User: The target is the archaeal large ribosomal subunit protein uL13: MTVIDAEGAILGRLASEVAKRVLRGEEIVIVNAEMVVITGNKDWIIKTYQEEREKKNVANPRRFGPKFPRRPDDILRRTIRKMLPYKKPKGREAFKRVKVYVGNPKNLTVDEKISHKLNTTKYITLAELSKHLGAKF

The starting nanobody, numbered sequentially, is: QVQLVESGGGLVQAGGSLRLSCAASGYSFSRLHFGWYRQAPGKERELVAGITPRGRYTYYADSVKGRFTISRDNAKNTVYLQMNSLKPEDTAVYYCAAGSRIYGLFDYWGQGTQVTVSS

Predicted structure:
């Protein structure tokens, strides 16, 4: 089991690395998911996410899938899942090896920190995005 | 692949108007979000306007809010930037950009069109 502090990690890059590692059999716990970032103009990011949520936030989950994630941990888990071959047993088993937390509620000792150098001052944290979506965490 | 071709740039006096067009081909237009970026000499490229795939939401940088309007015509596979009350500070190369990935990432870029606003 590897405990990763995700503060300052770029969402897509973090999710891709975690997906590769859990496919190889590593068990991963991610803490501080709310401090993961998406680079770009924050108002723009919120608006694109909002339109996607509205398309998928309906009563028929088979047509549009499960309710669109709003919490930081759910957003990160969903992003990782989309990078796994989830329709196959190995993808589903790999996804079971991922745990994601807001903060560090179990006071786990961090084994690794993943952060990324930002080439821009424009970004949004998953915490801020989630607040715009009405999530409480 | 998506190809983007901008048009409508040129020289205009301060206070004037221009409309930029971005013709898109290749990928399904209705699945793309679009943005207009600009880059002045010596400055970083900035997002000035954005529009979501269904056009339900738009974004504007504070420096252009109230003066610029982004729109899309899905029947014509074209995105527009209406620029009113132009200022010399709006002088830049304007780029159309598009993407289909989550959170508004831009994967496709046009070659740019010059807009020059004289005082």
């Amino acid at each position: 089991m590897t405990v990763i502090d995700a503060e300052g990690a770029i969402l897509g890059r973090l999710a891709s690395e975690v997906a590769k590692r859990v496919l190889r059999g590593e068990e991963i716990v991610i803490v501080n998911a709310e401090m993961v970032v998406i680079t770009g103009n924050k108002d723009w990011i919120i608006k694109t996410y909002q339109e996607e949520r509205e398309k998928k936030n309906v009563a028929n989950p088979r047509r549009f899938g499960p309710k669109f994630p709003r919490r930081p941990d759910d957003i990160l888990r969903r992003t990782i899942r989309k990078m796994l071959p989830y329709k196959k047993p190995k993808g589903r088993e790999a996804f079971k090896r991922v745990k994601v937390y807001v903060g560090n509620p179990k006071n786990l000792t961090v084994d690794e920190k993943i952060s990324h150098k930002l080439n821009t001052t424009k970004y949004i944290t998953l915490a801020e995005l989630s607040k715009h979506l009405g999530a409480k965490f | 692949q998506v190809q983007l071709v901008e048009s409508g740039g040129g020289l205009v006096q301060a206070g004037g108007s221009l409309r930029l067009s971005c013709a898109a081909s290749g990928y399904s237009f209705s699945r793309l979000h679009f943005g207009w970026y600009r880059q002045a000499p010596g400055k970083e490229r900035e997002l000035v306007a954005g529009i979501t795939p269904r056009g339900r939401y738009t974004y504007y940088a504070d420096s252009v809010k109230g003066r610029f309007t982004i729109s899309r015509d899905n029947a014509k596979n074209t995105v527009y930037l209406q620029m009113n009350s132009l200022k010399p500070e709006d002088t830049a190369v304007y780029y159309c950009a598009a993407g289909s990935r989550i959170y508004g990432l831009f994967d496709y870029w046009g070659q740019g069109t010059q807009v020059t606003v004289s005082s």

All structures and binding outcomes here are computed by a model rather than measured.

What does G104T in the binder's CDR3 do?

Reply: G104T is predicted to be damaging, so the starting design stays. The glycine backbone hydrogen-bonds to target W44 and T48, whereas threonine finds no lasting contact. Binder Y103 also moves from target I38 and Y49 to T79 and M83, suggesting that the loop shifts.

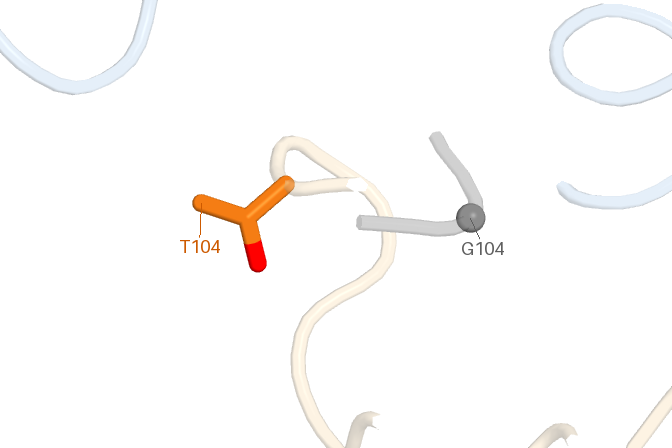
G104T, with the old binder overlaid on the new pose: old side chain gray, new orange, and target residues, blue elsewhere, too distant to draw. Each close-up shows one of several predicted models, with close polar atoms joined by dashes; a bond that most other predictions lack is treated as absent in the text.

User: What about G50L with T58D in CDR2?

Reply: Predicted affinity decreases sharply, and both replacements are dropped. Binder G50 grazes target W44, and the backbone of binder T58 bonds to target K47. The variant cannot be placed reliably, so its contacts offer no explanation.

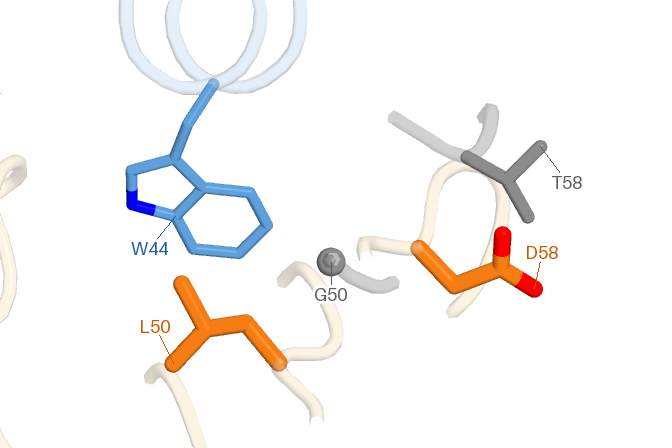
G50L and T58D with target W44.

User: And P53S in CDR2 with I102K in CDR3?

Reply: The predicted effect is positive, making this the current lead. Proline only brushes target E51, while serine hydrogen-bonds to it through both backbone and side chain, and binder G55 adds a backbone bond. Unlike proline, serine has donors to offer a carboxylate. Binder K102 sits near the similarly charged target K56 and K82, so serine is the likelier contributor, though this step does not isolate it.

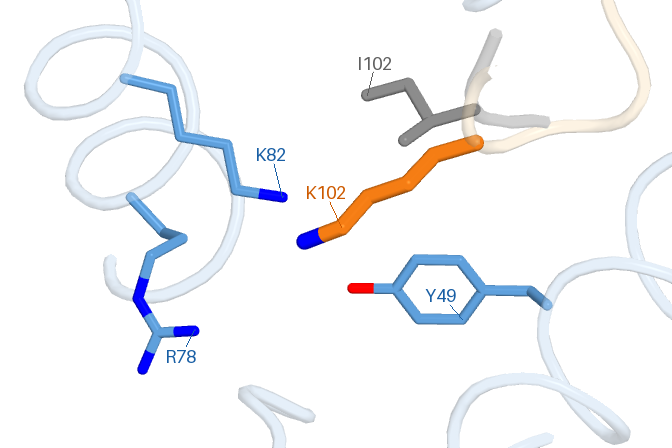
I102K with target Y49, R78 and K82.

User: How do R54H and Y57Q fare?

Reply: They give a far poorer predicted binder and are discarded. Binder Y57 lies along target K47, Q50, E51 and E54, bonding to E54; glutamine keeps only K47. Binder H54 holds target E51 but loses K55, and binder G55 and R56 lose their backbone bonds to E51. Losing the broad ring may loosen CDR2, although either replacement could be responsible.

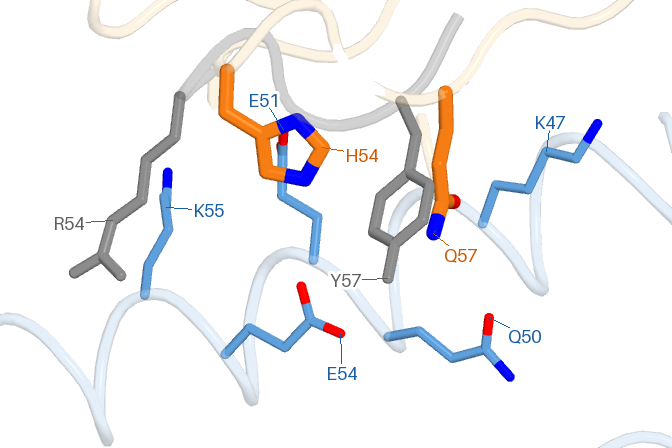
R54H and Y57Q with target K47, Q50, E51, E54 and K55.

User: What follows from S28P, K102T and L105E?

Reply: They are predicted to be tolerated, without gain, so the current lead stands. Binder position 28, in CDR1, stays out of contact. K102T removes the lysine from beside target K56 and K82 but finds no partner, and binder E105 merely skims target I38.

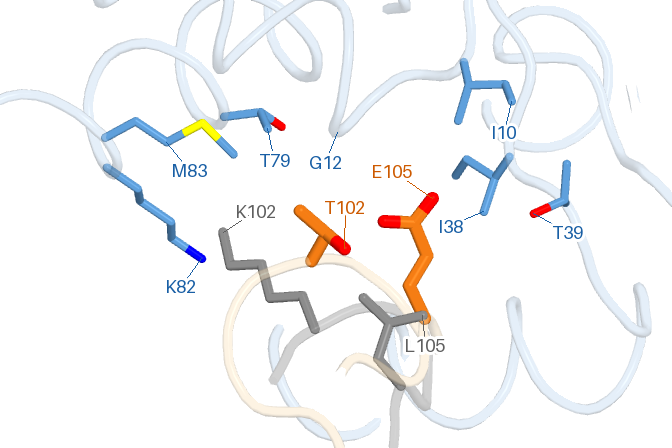
K102T and L105E with target residues including I38, T39 and K82.

User: And the pair G50A and G104A?

Reply: The predicted effect is negative, and neither is kept. Both alanines rest against target W44, and A104 also meets target I45 and T48. However, the backbone bond to T48 disappears, and binder Y103 leaves target L11, I38 and I45. The added methyl groups may cost more nearby than they gain locally.

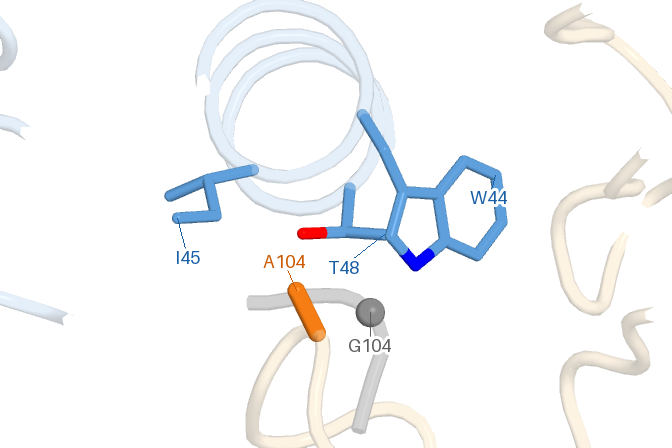
G104A with target W44, I45 and T48.

User: What does T52I do in CDR2?

Reply: It is predicted to be severely damaging, so threonine stays. Binder T52 nestles among target W44, T48 and E51, hydrogen-bonding to E51. The variant has no dependable modelled position; plausibly this spot suits a small side chain with a hydroxyl.

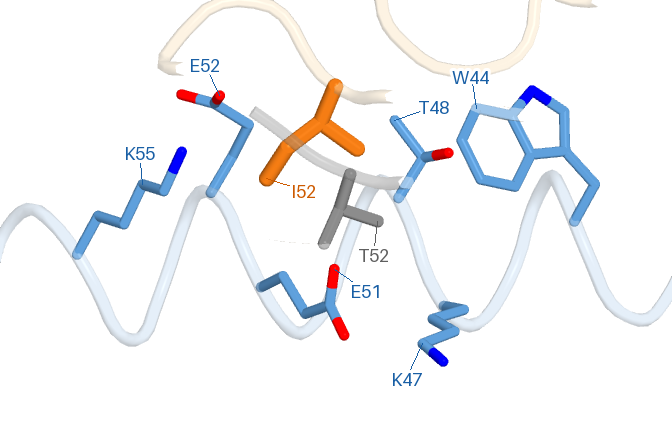
T52I with target residues including W44, T48 and E51.

User: How about H33R in CDR1?

Reply: Predicted affinity is about unchanged, and the current lead keeps histidine. Histidine contacts target W44, and the longer arginine reaches T48 too. Binder Y103 gains target E52 and F68 but loses L11, with no evident net benefit.

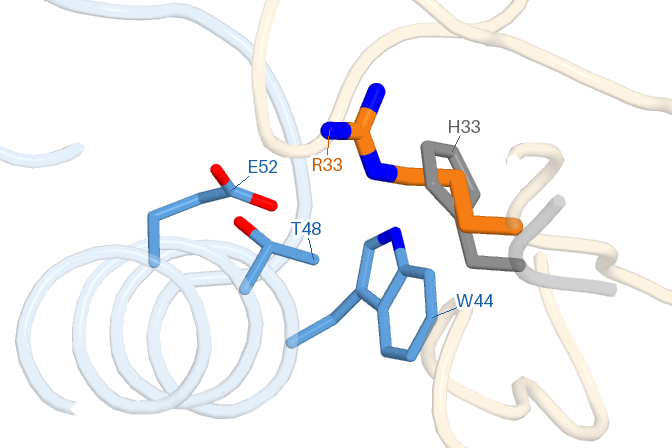
H33R with target W44, T48 and E52.

User: What happens with R54S, R56E and Y103H?

Reply: The result is a poorer predicted binder and is set aside. Binder S54 still bonds to target E51, but R56E removes the salt bridge to target E54, and an acid probably suits that acidic patch badly. Binder Y103 touches target L11, I38, I45, Y49 and L129, a largely hydrophobic surface, of which the smaller histidine retains only Y49. The step cannot separate these losses.

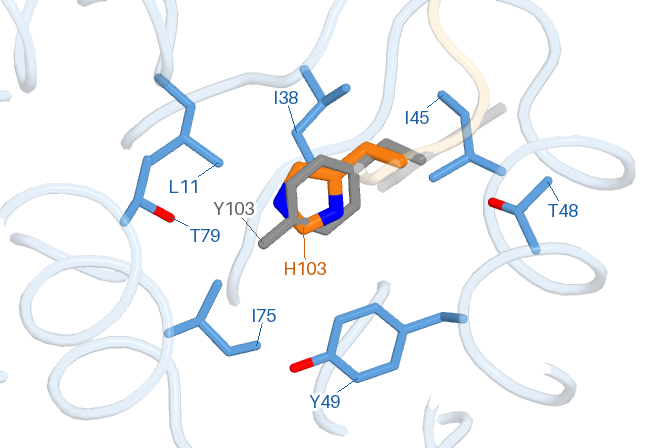
Y103H with target residues including L11, I38, I45 and Y49.

User: And Y57H with Y59G?

Reply: Predicted affinity decreases greatly, so both tyrosines stay. Binder H57 preserves the bond to target E54 but covers less of the helix. Binder G59 gives up tyrosine's hydrogen bond to target N41 and its close fit against N41, D43 and W44. Binder R56 loses contacts too, suggesting that the rings together help seat CDR2.

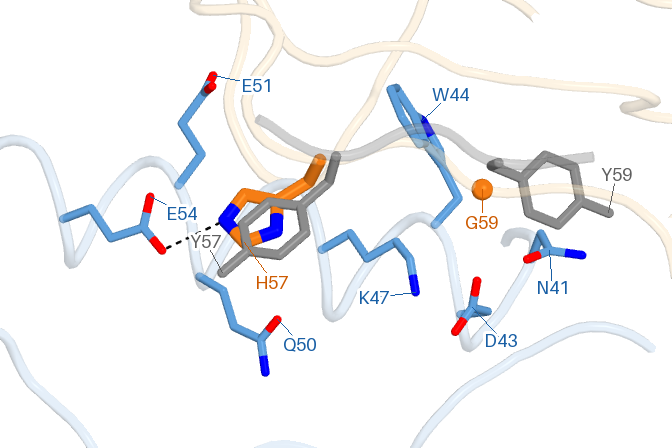
Y57H and Y59G with target residues including N41, W44, E51 and E54.

User: What about Y59A, K102W and Y103W?

Reply: The predicted effect is neutral, and the current lead is retained. Binder A59 keeps only target W44, and binder W103 touches just target Y49 and T79. Binder W102, however, spreads across target Y49, E52, F68, I75, R78 and K82, which may offset those losses.

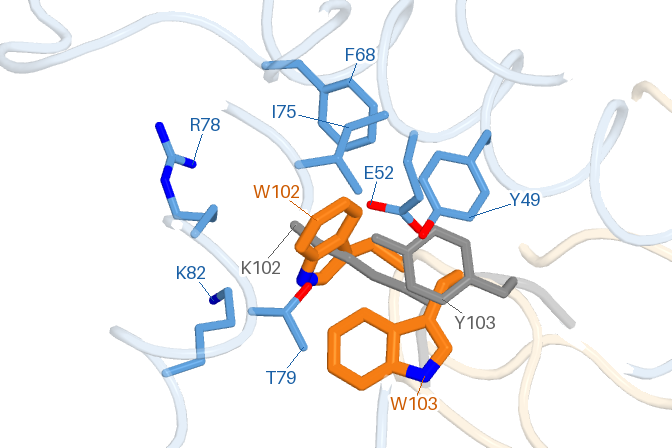
K102W and Y103W with target residues including Y49, F68, T79 and K82.

User: What comes of T52R?

Reply: The predicted effect is strongly negative, so the replacement is rejected. As with isoleucine, no trustworthy binding arrangement emerges. Arginine could in principle pair with target E51, but it is probably too bulky for the space that threonine fills beside target W44 and T48.

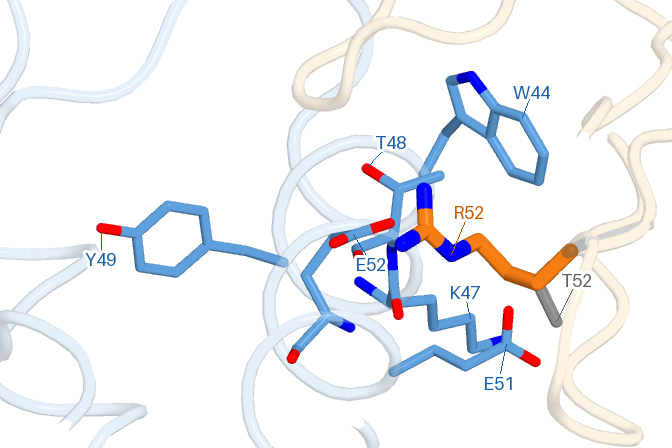
T52R, overlaid on the earlier design's pose, with target residues including W44, T48 and E51.

User: How does a step combining K102T, G104N and L105E turn out?

Reply: It is predicted to be advantageous and becomes the current lead. Binder T102 exchanges lysine's like-charged neighbours for a hydrogen bond to target Y49. Binder E105, where leucine had no partner, meets target G40 and bonds to the N41 backbone. Binder N104 loses glycine's bonds, while Y103 moves from target I38, I45 and Y49 to G12 and T79. Since K102T and L105E bring no gain alongside S28P, asparagine may reshape the loop so that they can engage.

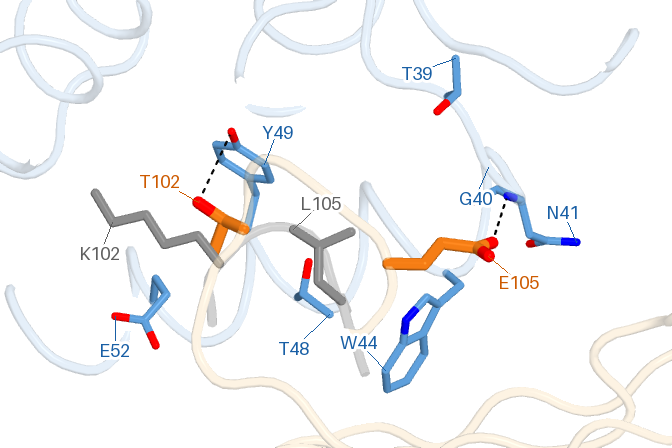
K102T and L105E with target residues including G40, N41 and Y49.

User: What does H33R do in this background?

Reply: Predicted affinity increases, and arginine joins the current lead. Both side chains touch target W44 and T48, so the local contacts do not explain the gain. Elsewhere, binder E105 adds a backbone bond to target W44, while binder L47 and T52 lose target N41 and T48, respectively. Given the earlier neutral result, the benefit appears to depend on the altered CDR3.

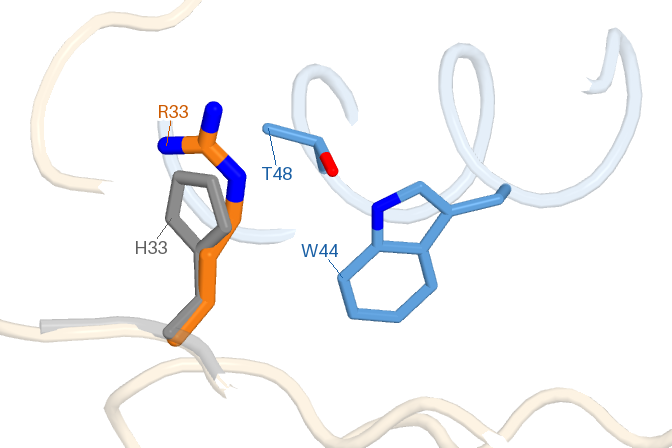
H33R with target W44 and T48.

User: And R33V?

Reply: This is a much poorer predicted binder, so arginine stays. The short valine keeps target W44 but no longer reaches T48. Binder T102 and E105 also lose their backbone bonds to target Y49 and W44, respectively, suggesting that arginine helps hold CDR3 in place.

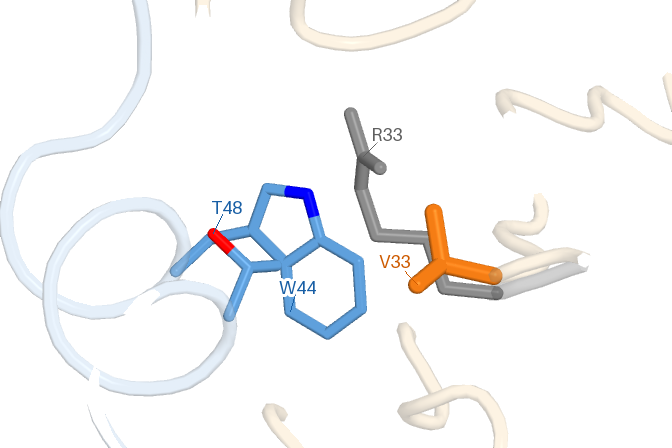
R33V with target W44 and T48.

User: What about S53P, N104G and E105L?

Reply: Together they are predicted to be heavily damaging, and the current lead is unchanged. Proline forfeits serine's hydrogen bonds to target E51 and K55. Leucine only grazes target T39, abandoning glutamate's hold on G40, N41 and W44. Binder position 104 has no persistent contact either way, and the loss cannot be assigned to one replacement.

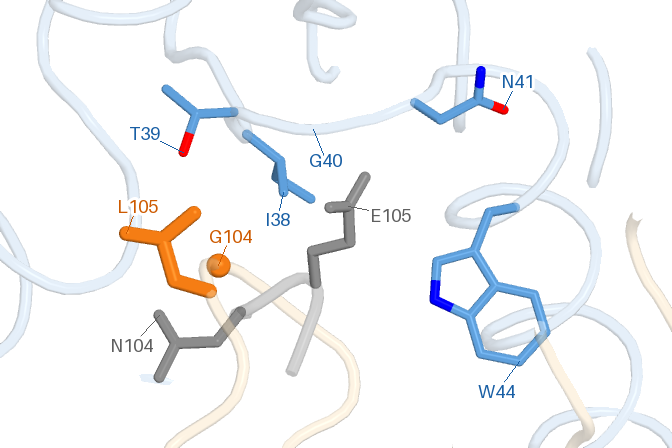
N104G and E105L with target I38, T39, G40, N41 and W44.

User: Which design is best overall, and what does this target want from a binder?

Reply: The best carries H33R, P53S, I102T, G104N and L105E. It is a far better predicted binder than the start, with a confidently modelled interface.

Its sequence is: QVQLVESGGGLVQAGGSLRLSCAASGYSFSRLRFGWYRQAPGKERELVAGITSRGRYTYYADSVKGRFTISRDNAKNTVYLQMNSLKPEDTAVYYCAAGSRTYNEFDYWGQGTQVTVSS

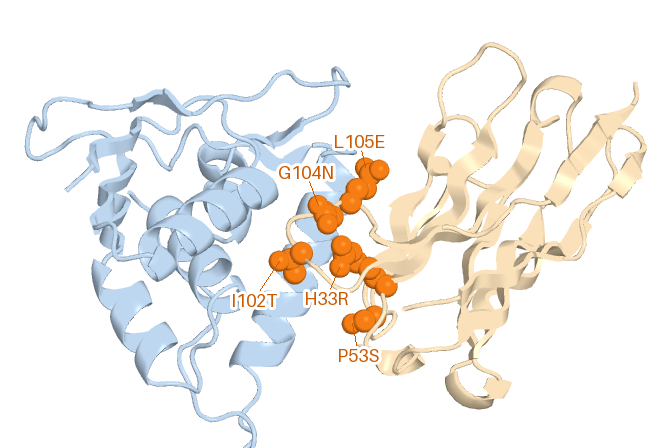
The final complex, with the target pale blue, the binder pale orange and the side chains that differ from the start as orange spheres.

The predictions favor a binder that covers the target helix from W44 to K55. In CDR2, that means a small, hydroxyl-bearing T52 and S53 bonding to target E51, a positive R56 opposite target E54, and a broad Y57 along the helix. Binder Y59 covers target N41 and W44, although alanine is tolerated there alongside two CDR3 tryptophans.

In CDR3, they favor T102, N104 and E105 as a set, with threonine bonding to target Y49 and glutamate to the target N41 backbone, plus a large aromatic at binder position 103. With that loop, the long R33 is preferred against target W44 and T48.

They argue against larger side chains at binder position 52, valine at 33 and G104T alone. On the less direct evidence of combined replacements, they also discourage enlarging binder G50, proline at 53, acids at 56 or 58, and shrinking Y57 or Y103.